A nanobody against Anopheles follicle cell protein 3C-1

The target, follicle cell protein 3C-1 from Anopheles: MADLQRNSITNVPCTCAIFLTGQFNRFNRTEQPKGNPGIQLELMQHFPCTTSGNKQCSNKCLDAIVKHLPNSQNVICATIDRDCFRERAYLFYQNCTPRWVNSNISAGKEFCCQNDEPMRCNLMAELIRQSLRETTATNTTDTSSEQDISVER

The starting binder, a nanobody: QVQLQESGGGLVQAGGSLRLSCAVSGSGYSILTVDWYRQAPGKQRELVASLSSNGTTKYADSVKGRFTITRDNAKNTVYLQMNSLKPEDTAVYYCHALLGNRAVRNILALYWGQGTQVTVSS

Here is the predicted structure of the unmutated complex.
């Protein structure tokens, strides 16, 4: 009881973040996301610590992200410090407490990152398929015969 | 401490010109985008001009051809040049800037300036 009231007294300003689907559990809304947010945007504004204030913060975050950060793939890929394949960006916010709340709003675009850089997802899918073919060919052609490889065309 | 400050407002006769500045004071942050807003007494705040991160500019119809937004990266400053001013341009002008932390690329902040008064006499 005291700890919950103390958390509600903390007046964290409205702060926005983008997390990719690999960083959180969509089915457990109380679980905090893992790792660095792809983007963190501080609005330097306070809203009431109420359901209405939370909605205001979430709406301001969406407006700010859409208006000011439409092309953030480079920063996101550089920040998450891992490869990702066909992940979606979700909007999270903090209002009053230092805990991320999933707004359940997604940008709709799929993100693909390799070596800290954005990549078109179809190209990444093709590179993954080529890597699997090369691994398979190496395992199946370990007889030192190139003729078997050339027949497989 | 980081602050966003407008300057360059004042009193001018109709037909005159002013140049507003939107500058970041302090180190560690750079301006990425700027929106210029204005608010006349009794009216809602309205978007006047916009500079996107890729350099694209946009203007409200009421100011197209008269206002021009420019950027000086060396001074970390964005300007609003206002020509052919009309009494209807009388307002407090605010810059609303997206700032990027130079040390941590994914940390951004969205700041309002304090506002600068522009008064255009007939």
């Amino acid at each position: 009881m005291a700890d919950l009231q103390r958390n509600s007294i903390t007046n964290v300003p409205c702060t926005c973040a983008i997390f990719l689907t690999g960083q959180f559990n969509r089915f457990n809304r109380t679980e905090q996301p893992k790792g660095n947010p792809g983007i963190q945007l501080e609005l330097m504004q306070h809203f009431p610590c109420t359901t209405s204030g939370n909605k205001q913060c979430s709406n301001k975050c969406l407006d700010a992200i859409v208006k000011h950060l439409p092309n953030s793939q480079n920063v996101i890929c550089a920040t998450i410090d891992r490869d990702c394949f066909r992940e979606r960006a979700y909007l999270f916010y903090q209002n009053c407490t230092p805990r991320w709340v999933n707004s359940n709003i997604s940008a709709g675009k799929e993100f693909c990152c390799q070596n800290d850089e954005p990549m078109r997802c179809n190209l990444m899918a093709e590179l993954i398929r080529q890597s699997l073919r090369e691994t398979t060919a190496t395992n199946t052609t370990d007889t030192s015969s190139e003729q078997d490889i050339s027949v497989e065309r | 401490q980081v602050q966003l400050q407008e300057s360059g407002g004042g009193l001018v006769q109709a037909g005159g010109s002013l140049r507003l500045s939107c500058a970041v004071s302090g180190s560690g942050y750079s301006i990425l985008t700027v929106d210029w807003y204005r608010q006349a007494p009794g009216k809602q705040r309205e978007l006047v001009a916009s500079l996107s991160s890729n350099g694209t500019t946009k203007y409200a119809d009421s100011v197209k051809g008269r206002f021009t937004i420019t950027r000086d990266n060396a001074k970390n400053t964005v300007y609003l040049q206002m020509n052919s001013l009309k009494p209807e341009d009388t307002a407090v002008y605010y810059c609303h800037a997206l700032l990027g932390n130079r040390a941590v690329r994914n940390i951004l902040a969205l700041y309002w300036g304090q506002g600068t008064q522009v008064t255009v006499s007939s």

The site comprised a target strand from Gly38 to Glu42, loop residues Pro37, Leu43, Met44 and Leu69, and helical residues including Lys67, His68, Val75 and Thr79. The binder's CDR3 lay along the strand, with Asn106, Leu108 and Leu110 making backbone hydrogen bonds to target Gln40 and Glu42. Numbering is sequential along each chain, not by an antibody scheme.

Every structure and outcome here came from prediction, with nothing measured at the bench. Each variant was built on the best binder so far, the reference, and compared with it.

The predicted effect of Asp35 to Gly, Arg105 to Lys and Leu110 to Ala was severely detrimental, leaving no reliable pose. Asp35 and Arg105 had only grazed the target, whereas Leu110 had packed against its Leu43 and His68. Alanine's shorter reach was a plausible cause, though not an isolated one.

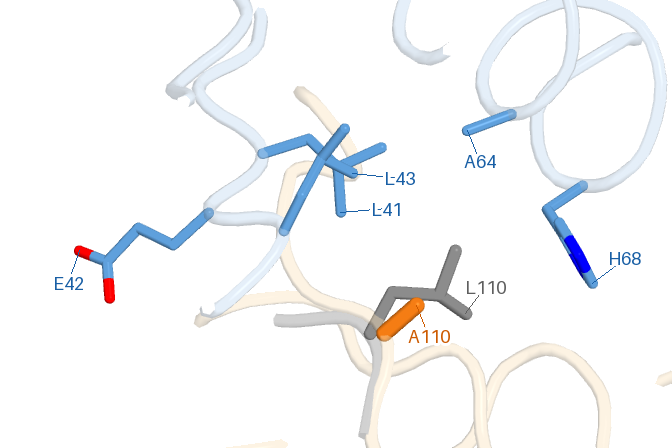
Leu110 to Ala on the reference pose near Leu43 and His68, with the old side chain gray, the new one orange and target residues blue. Dashes in these pictures mark polar contacts in a single prediction; the discussion ignores those that don't recur across predictions.

Under Ile107 to Thr, Leu108 to Phe and Leu110 to Phe, modelled binding was far worse, with no dependable placement. Ile107 had rested on target Gln40, and Leu108 on target Ile39, Leu41 and Leu69. Two new rings may have crowded the strand, but the three effects could not be separated.

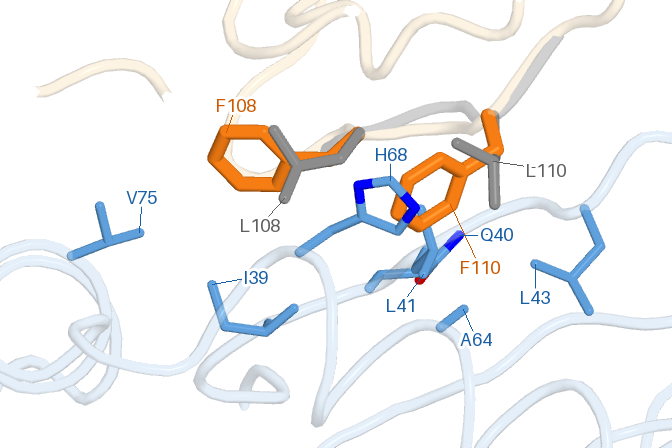
Leu108 to Phe and Leu110 to Phe on the reference pose, with target Ile39, Leu41, Leu43 and His68.

Changing Asn106 to Ile and Ile107 to Ala brought a steep decline in predicted binding, and the pose became uncertain. Asn106 had hydrogen-bonded to the target's Pro37 backbone and packed against its Thr79. An isoleucine side chain cannot make that bond, and alanine offered target Gln40 less surface.

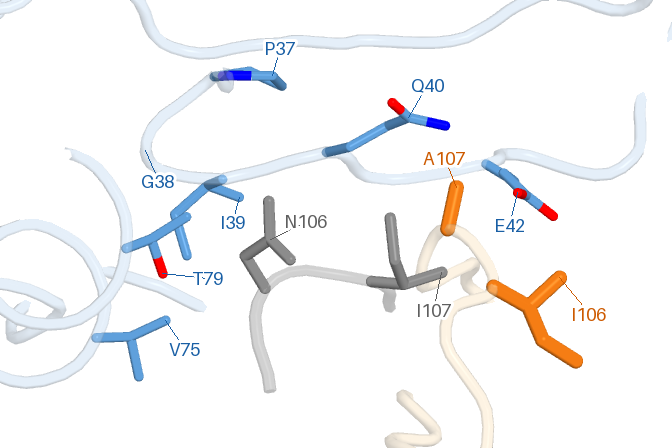
Asn106 to Ile and Ile107 to Ala on the reference pose, with target Pro37, Gln40 and Thr79.

Engineered into the reference, Leu98 to Arg and Asn106 to Tyr greatly loosened predicted binding, and no convincing complex formed. Leu98 had sat at the edge of target Leu41, His68 and Leu69, a largely nonpolar patch probably ill suited to a charge. The amide at 106 was removed too.

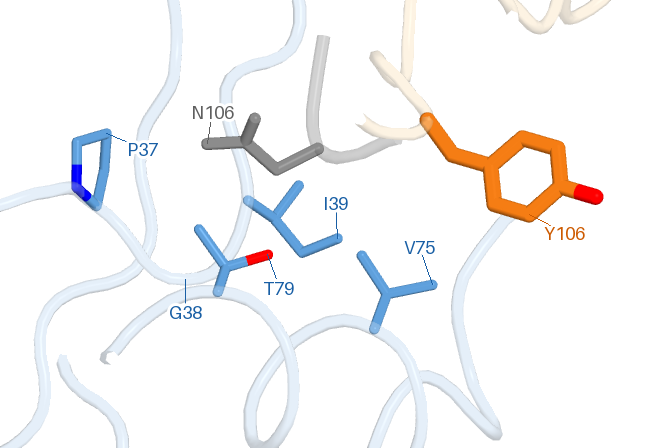
Asn106 to Tyr on the reference pose, with target Pro37, Val75 and Thr79.

For Leu108 to Met with Leu110 to Ile, essentially no effect on affinity was expected. Met108 kept target Ile39 and Leu69 but lost Leu41, which Ile110 picked up while leaving Leu43 and His68. The backbone bonds survived, suggesting that similar hydrophobic side chains could redistribute the packing. The reference stayed.

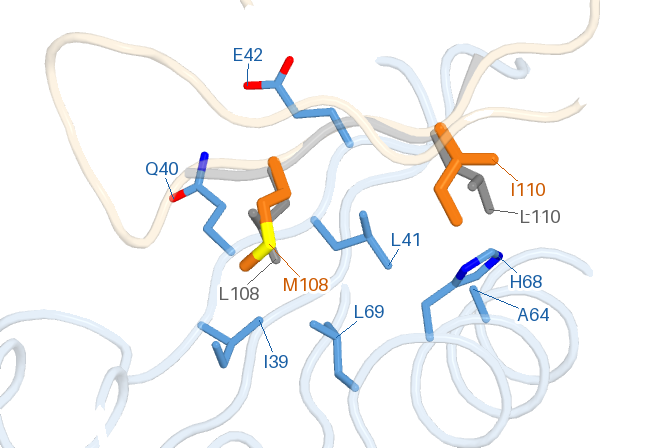
Leu108 to Met and Leu110 to Ile, with target Ile39, Leu41, His68 and Leu69.

Under Leu98 to Phe alone, computed binding was much worse, without a trustworthy pose. A larger ring might have extended leucine's slight contact with target Leu41, His68 and Leu69, but apparently did not suit this background. The contacts did not show why.

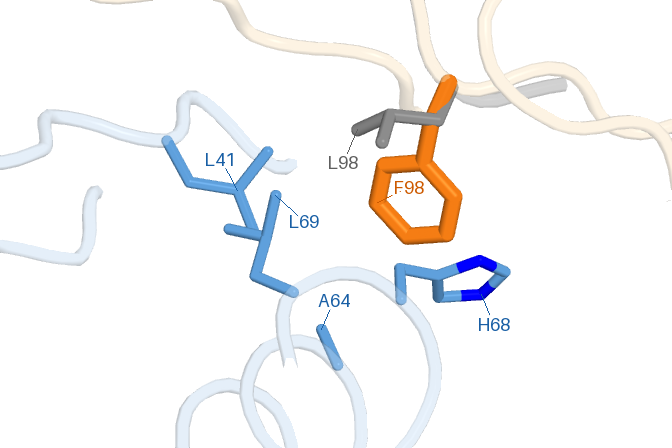
Leu98 to Phe on the reference pose, with target Leu41, His68 and Leu69.

Changing Thr33 to Ser and Tyr111 to Arg improved predicted binding, and this variant became the reference. Ser33, in CDR1, brushed target His68 as threonine had, and Arg111 took over tyrosine's packing against target Met44. These unchanged contacts neither explained the gain nor assigned it to one substitution.

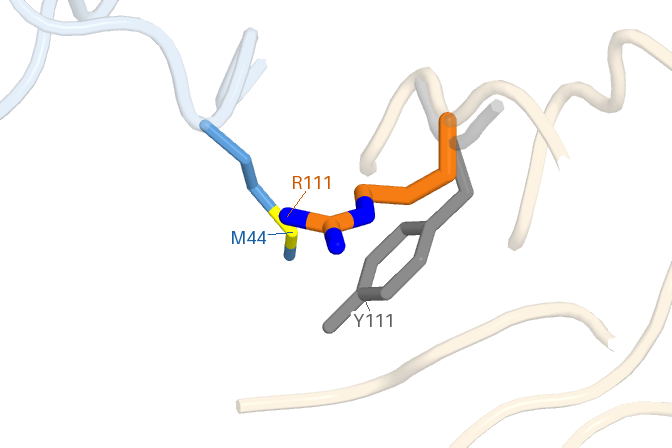
Tyr111 to Arg, with target Met44.

Introduced into that reference, Leu108 to Phe tightened predicted binding and was carried forward. The ring kept the contacts with target Ile39, Leu41 and Leu69 and also reached Val75, with the backbone bonds intact. It probably filled this hydrophobic patch better, so the earlier loss involving Phe108 likely reflected its companions or background.

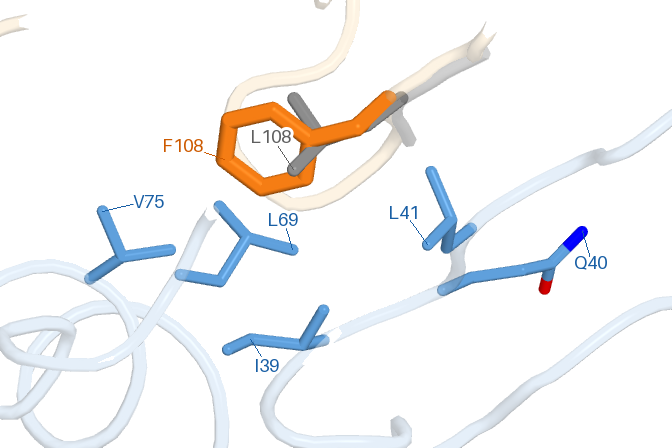
Leu108 to Phe, with target Ile39, Leu41, Leu69 and Val75.

The expected effect of Leu98 to Ile, Arg105 to Tyr and Ile107 to Leu was strongly detrimental. Ile98 retained the packing that Leu98 now had on target His68 and Leu69. Tyr105 firmed up contact with target Val75 and Ala78, as did Leu107 with Gln40 and Glu42. Binder Leu110 lost target His68, but that hardly accounted for so large a drop.

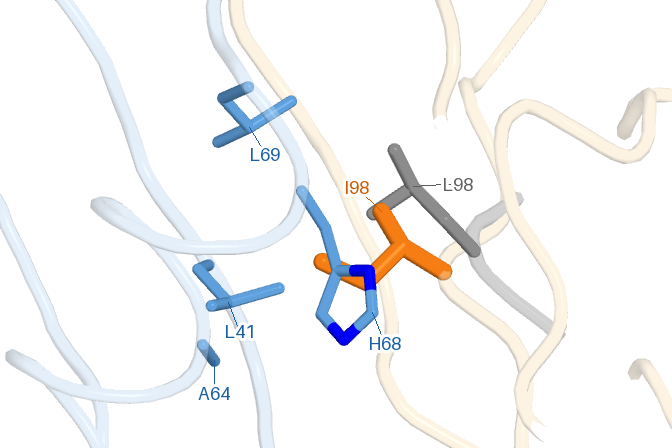
Leu98 to Ile, with target Leu41, His68 and Leu69.

With Arg105 to Val, Asn106 to Tyr and Ile107 to Lys, modelled binding was worse. Val105 made only glancing contact, Lys107 leaned on target Gln40, and binder Arg111 gained a salt bridge to target Glu42. Tyr106 lay against target Asn36, Pro37, Gln40 and Thr79 but lacked the hydrogen bond to Pro37, a loss the added contacts may not have repaid.

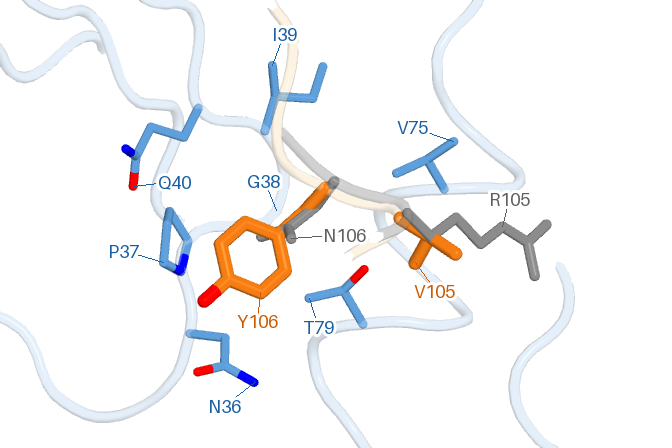
Asn106 to Tyr and Arg105 to Val, with target Asn36, Pro37, Gln40, Val75 and Thr79.

Changing Ala109 to Ile left predicted binding about the same. Alanine had skimmed target Leu41 and Glu42; isoleucine packed against Glu42 and Met44, and binder Ile107 settled onto target Gln40. The extra bulk fitted without clear benefit and was not kept.

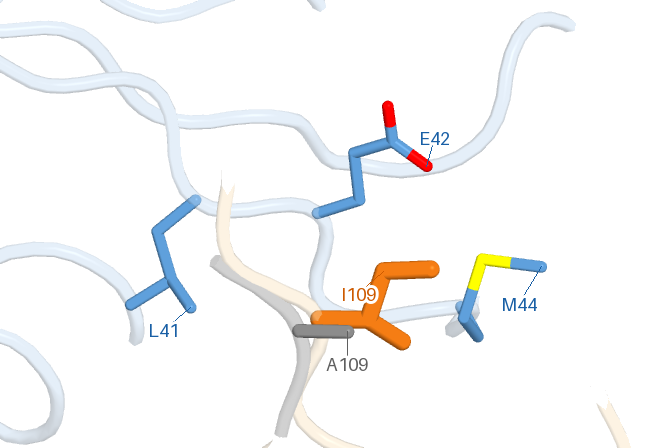
Ala109 to Ile, with target Leu41, Glu42 and Met44.

Built into the reference, Ser53 to Glu and Phe108 to Ser sharply weakened predicted binding and left the pose unresolved. Ser53, in CDR2, had no stable target contact. The likelier cause was therefore at 108, where a small polar side chain could not cover target Ile39, Leu41, Leu69 and Val75.

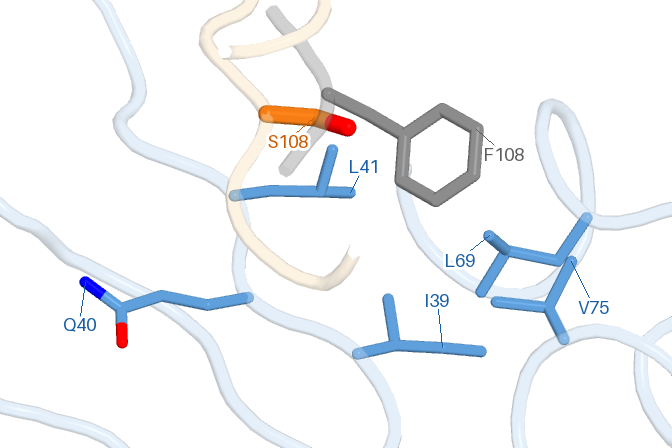
Phe108 to Ser, with target Ile39, Leu41, Leu69 and Val75.

The computed effect of Ser33 to Arg, Leu98 to Tyr and Phe108 to Leu was heavily detrimental, with no credible docking. Returning to leucine undid an earlier gain, but Leu108 had supported a pose before. The long charged side chain at 33 or the hydroxyl-bearing ring at 98, both near target His68, probably contributed.

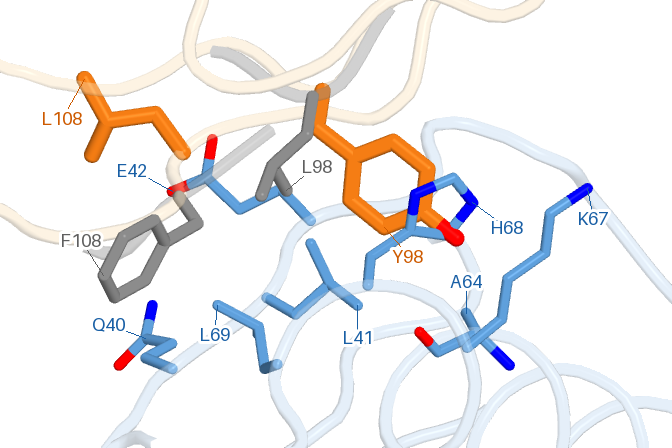
Phe108 to Leu and Leu98 to Tyr on the reference pose, with target Leu41, Lys67, His68 and Leu69.

Under Leu98 to Phe, Ala109 to Ile and Arg111 to Tyr, predicted binding was better, making this the new reference. Phe98 added target Leu41 to His68 and Leu69. Ile109 and the restored Tyr111 both lay against target Met44, and binder Ile107 packed against target Gln40. No substitution could take sole credit. Phe98 had been costly before, so its fit presumably depended on the Ser33, Phe108 or Ile109 now accompanying it.

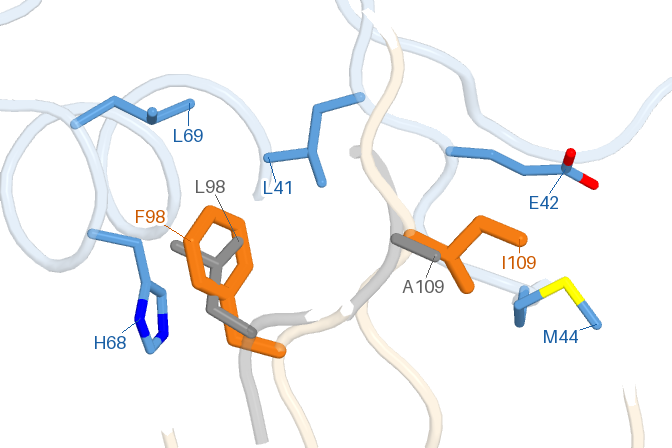
Leu98 to Phe and Ala109 to Ile, with target Leu41, Met44, His68 and Leu69.

Changing Asn106 to Met and Phe108 to Leu caused a large decline in modelled binding, and no firm pose remained. Methionine had no amide to offer the target's Pro37 backbone, and leucine put less surface against its Ile39, Leu41 and Leu69. Either loss could have mattered.

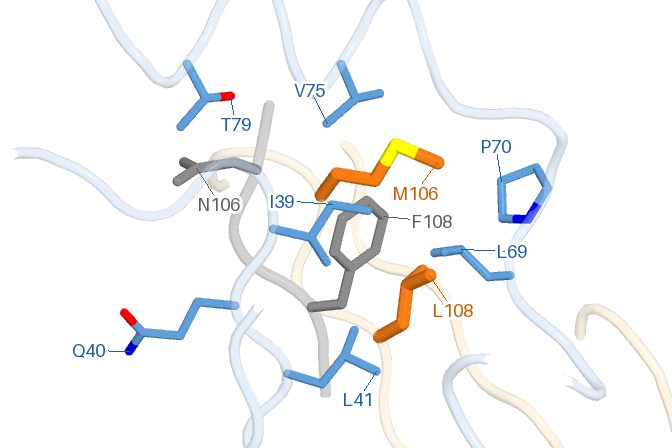
Phe108 to Leu and Asn106 to Met, with target Ile39, Leu41, Leu69 and Thr79.

Engineered into the reference, Thr56 to Ser and Ala103 to Pro greatly loosened predicted binding. Neither position touched the target consistently, before or after. Yet binder Asn106 lost its bond to target Pro37 and Ile107 left target Gln40, while Ile109 and Leu110 gained target Glu42 and Leu41, respectively. Proline restricts the backbone and may have reshaped CDR3.

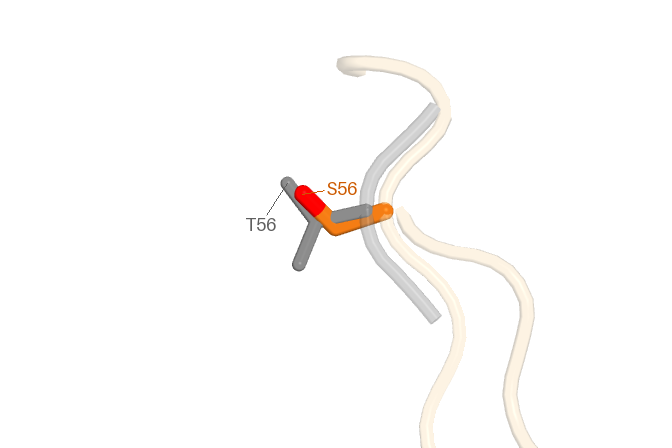
Thr56 to Ser, with no target residue close enough to be drawn.

The predicted effect of Phe98 to Tyr and Asn106 to Ala was severely detrimental, with no well-defined complex. Tyrosine brought a hydroxyl to the ring that had packed against target Leu41, His68 and Leu69, where it may have been hard to bury. Alanine also removed the amide that had bonded to target Pro37.

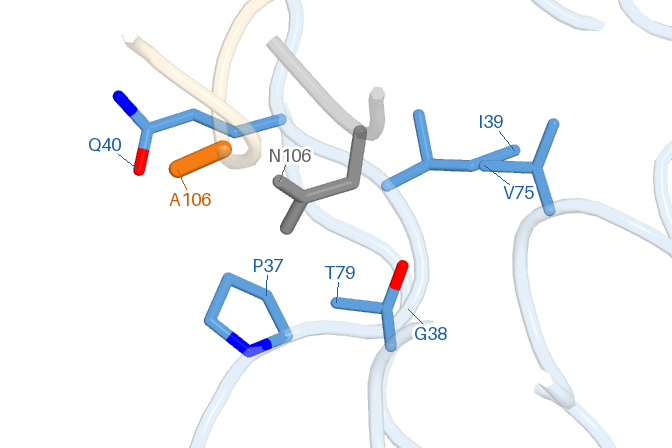
Asn106 to Ala on the reference pose, with target Pro37, Gln40 and Thr79.

The best design carried Thr33 to Ser, Leu98 to Phe, Leu108 to Phe and Ala109 to Ile. It was predicted to bind far better than the start, through a confidently modelled interface that included a salt bridge from binder Asp35 to target Lys67.

Its sequence: QVQLQESGGGLVQAGGSLRLSCAVSGSGYSILSVDWYRQAPGKQRELVASLSSNGTTKYADSVKGRFTITRDNAKNTVYLQMNSLKPEDTAVYYCHAFLGNRAVRNIFILYWGQGTQVTVSS

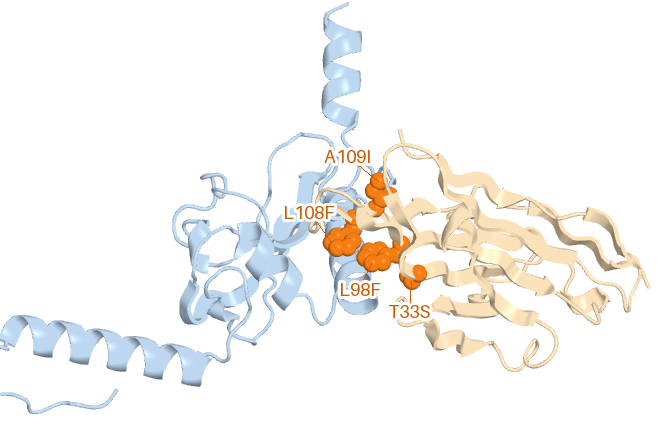
The final complex, with the target pale blue, the binder pale orange and side chains that differ from the start as orange spheres.

For this target, the predictions favored a CDR3 whose backbone paired with target Gln40 and Glu42 through binder positions 106, 108 and 110. They favored phenylalanine at 108, against target Ile39, Leu41 and Leu69, and asparagine at 106, bonded to the target's Pro37 backbone. Every variant replacing that asparagine fared worse, although each carried other substitutions. Position 98 suited leucine or, in the final background, phenylalanine, beside target His68 and Leu69.

Around that core, the models preferred isoleucine at 107 on target Gln40 and leucine or a similar aliphatic residue at 110. Near target Met44 they accepted alanine or isoleucine at 109 and tyrosine or arginine at 111. Judging from combined substitutions, they disfavored a small polar residue at 108, arginine or tyrosine at 98, alanine or phenylalanine at 110, and proline at 103. Added contact alone did not reliably improve predicted binding.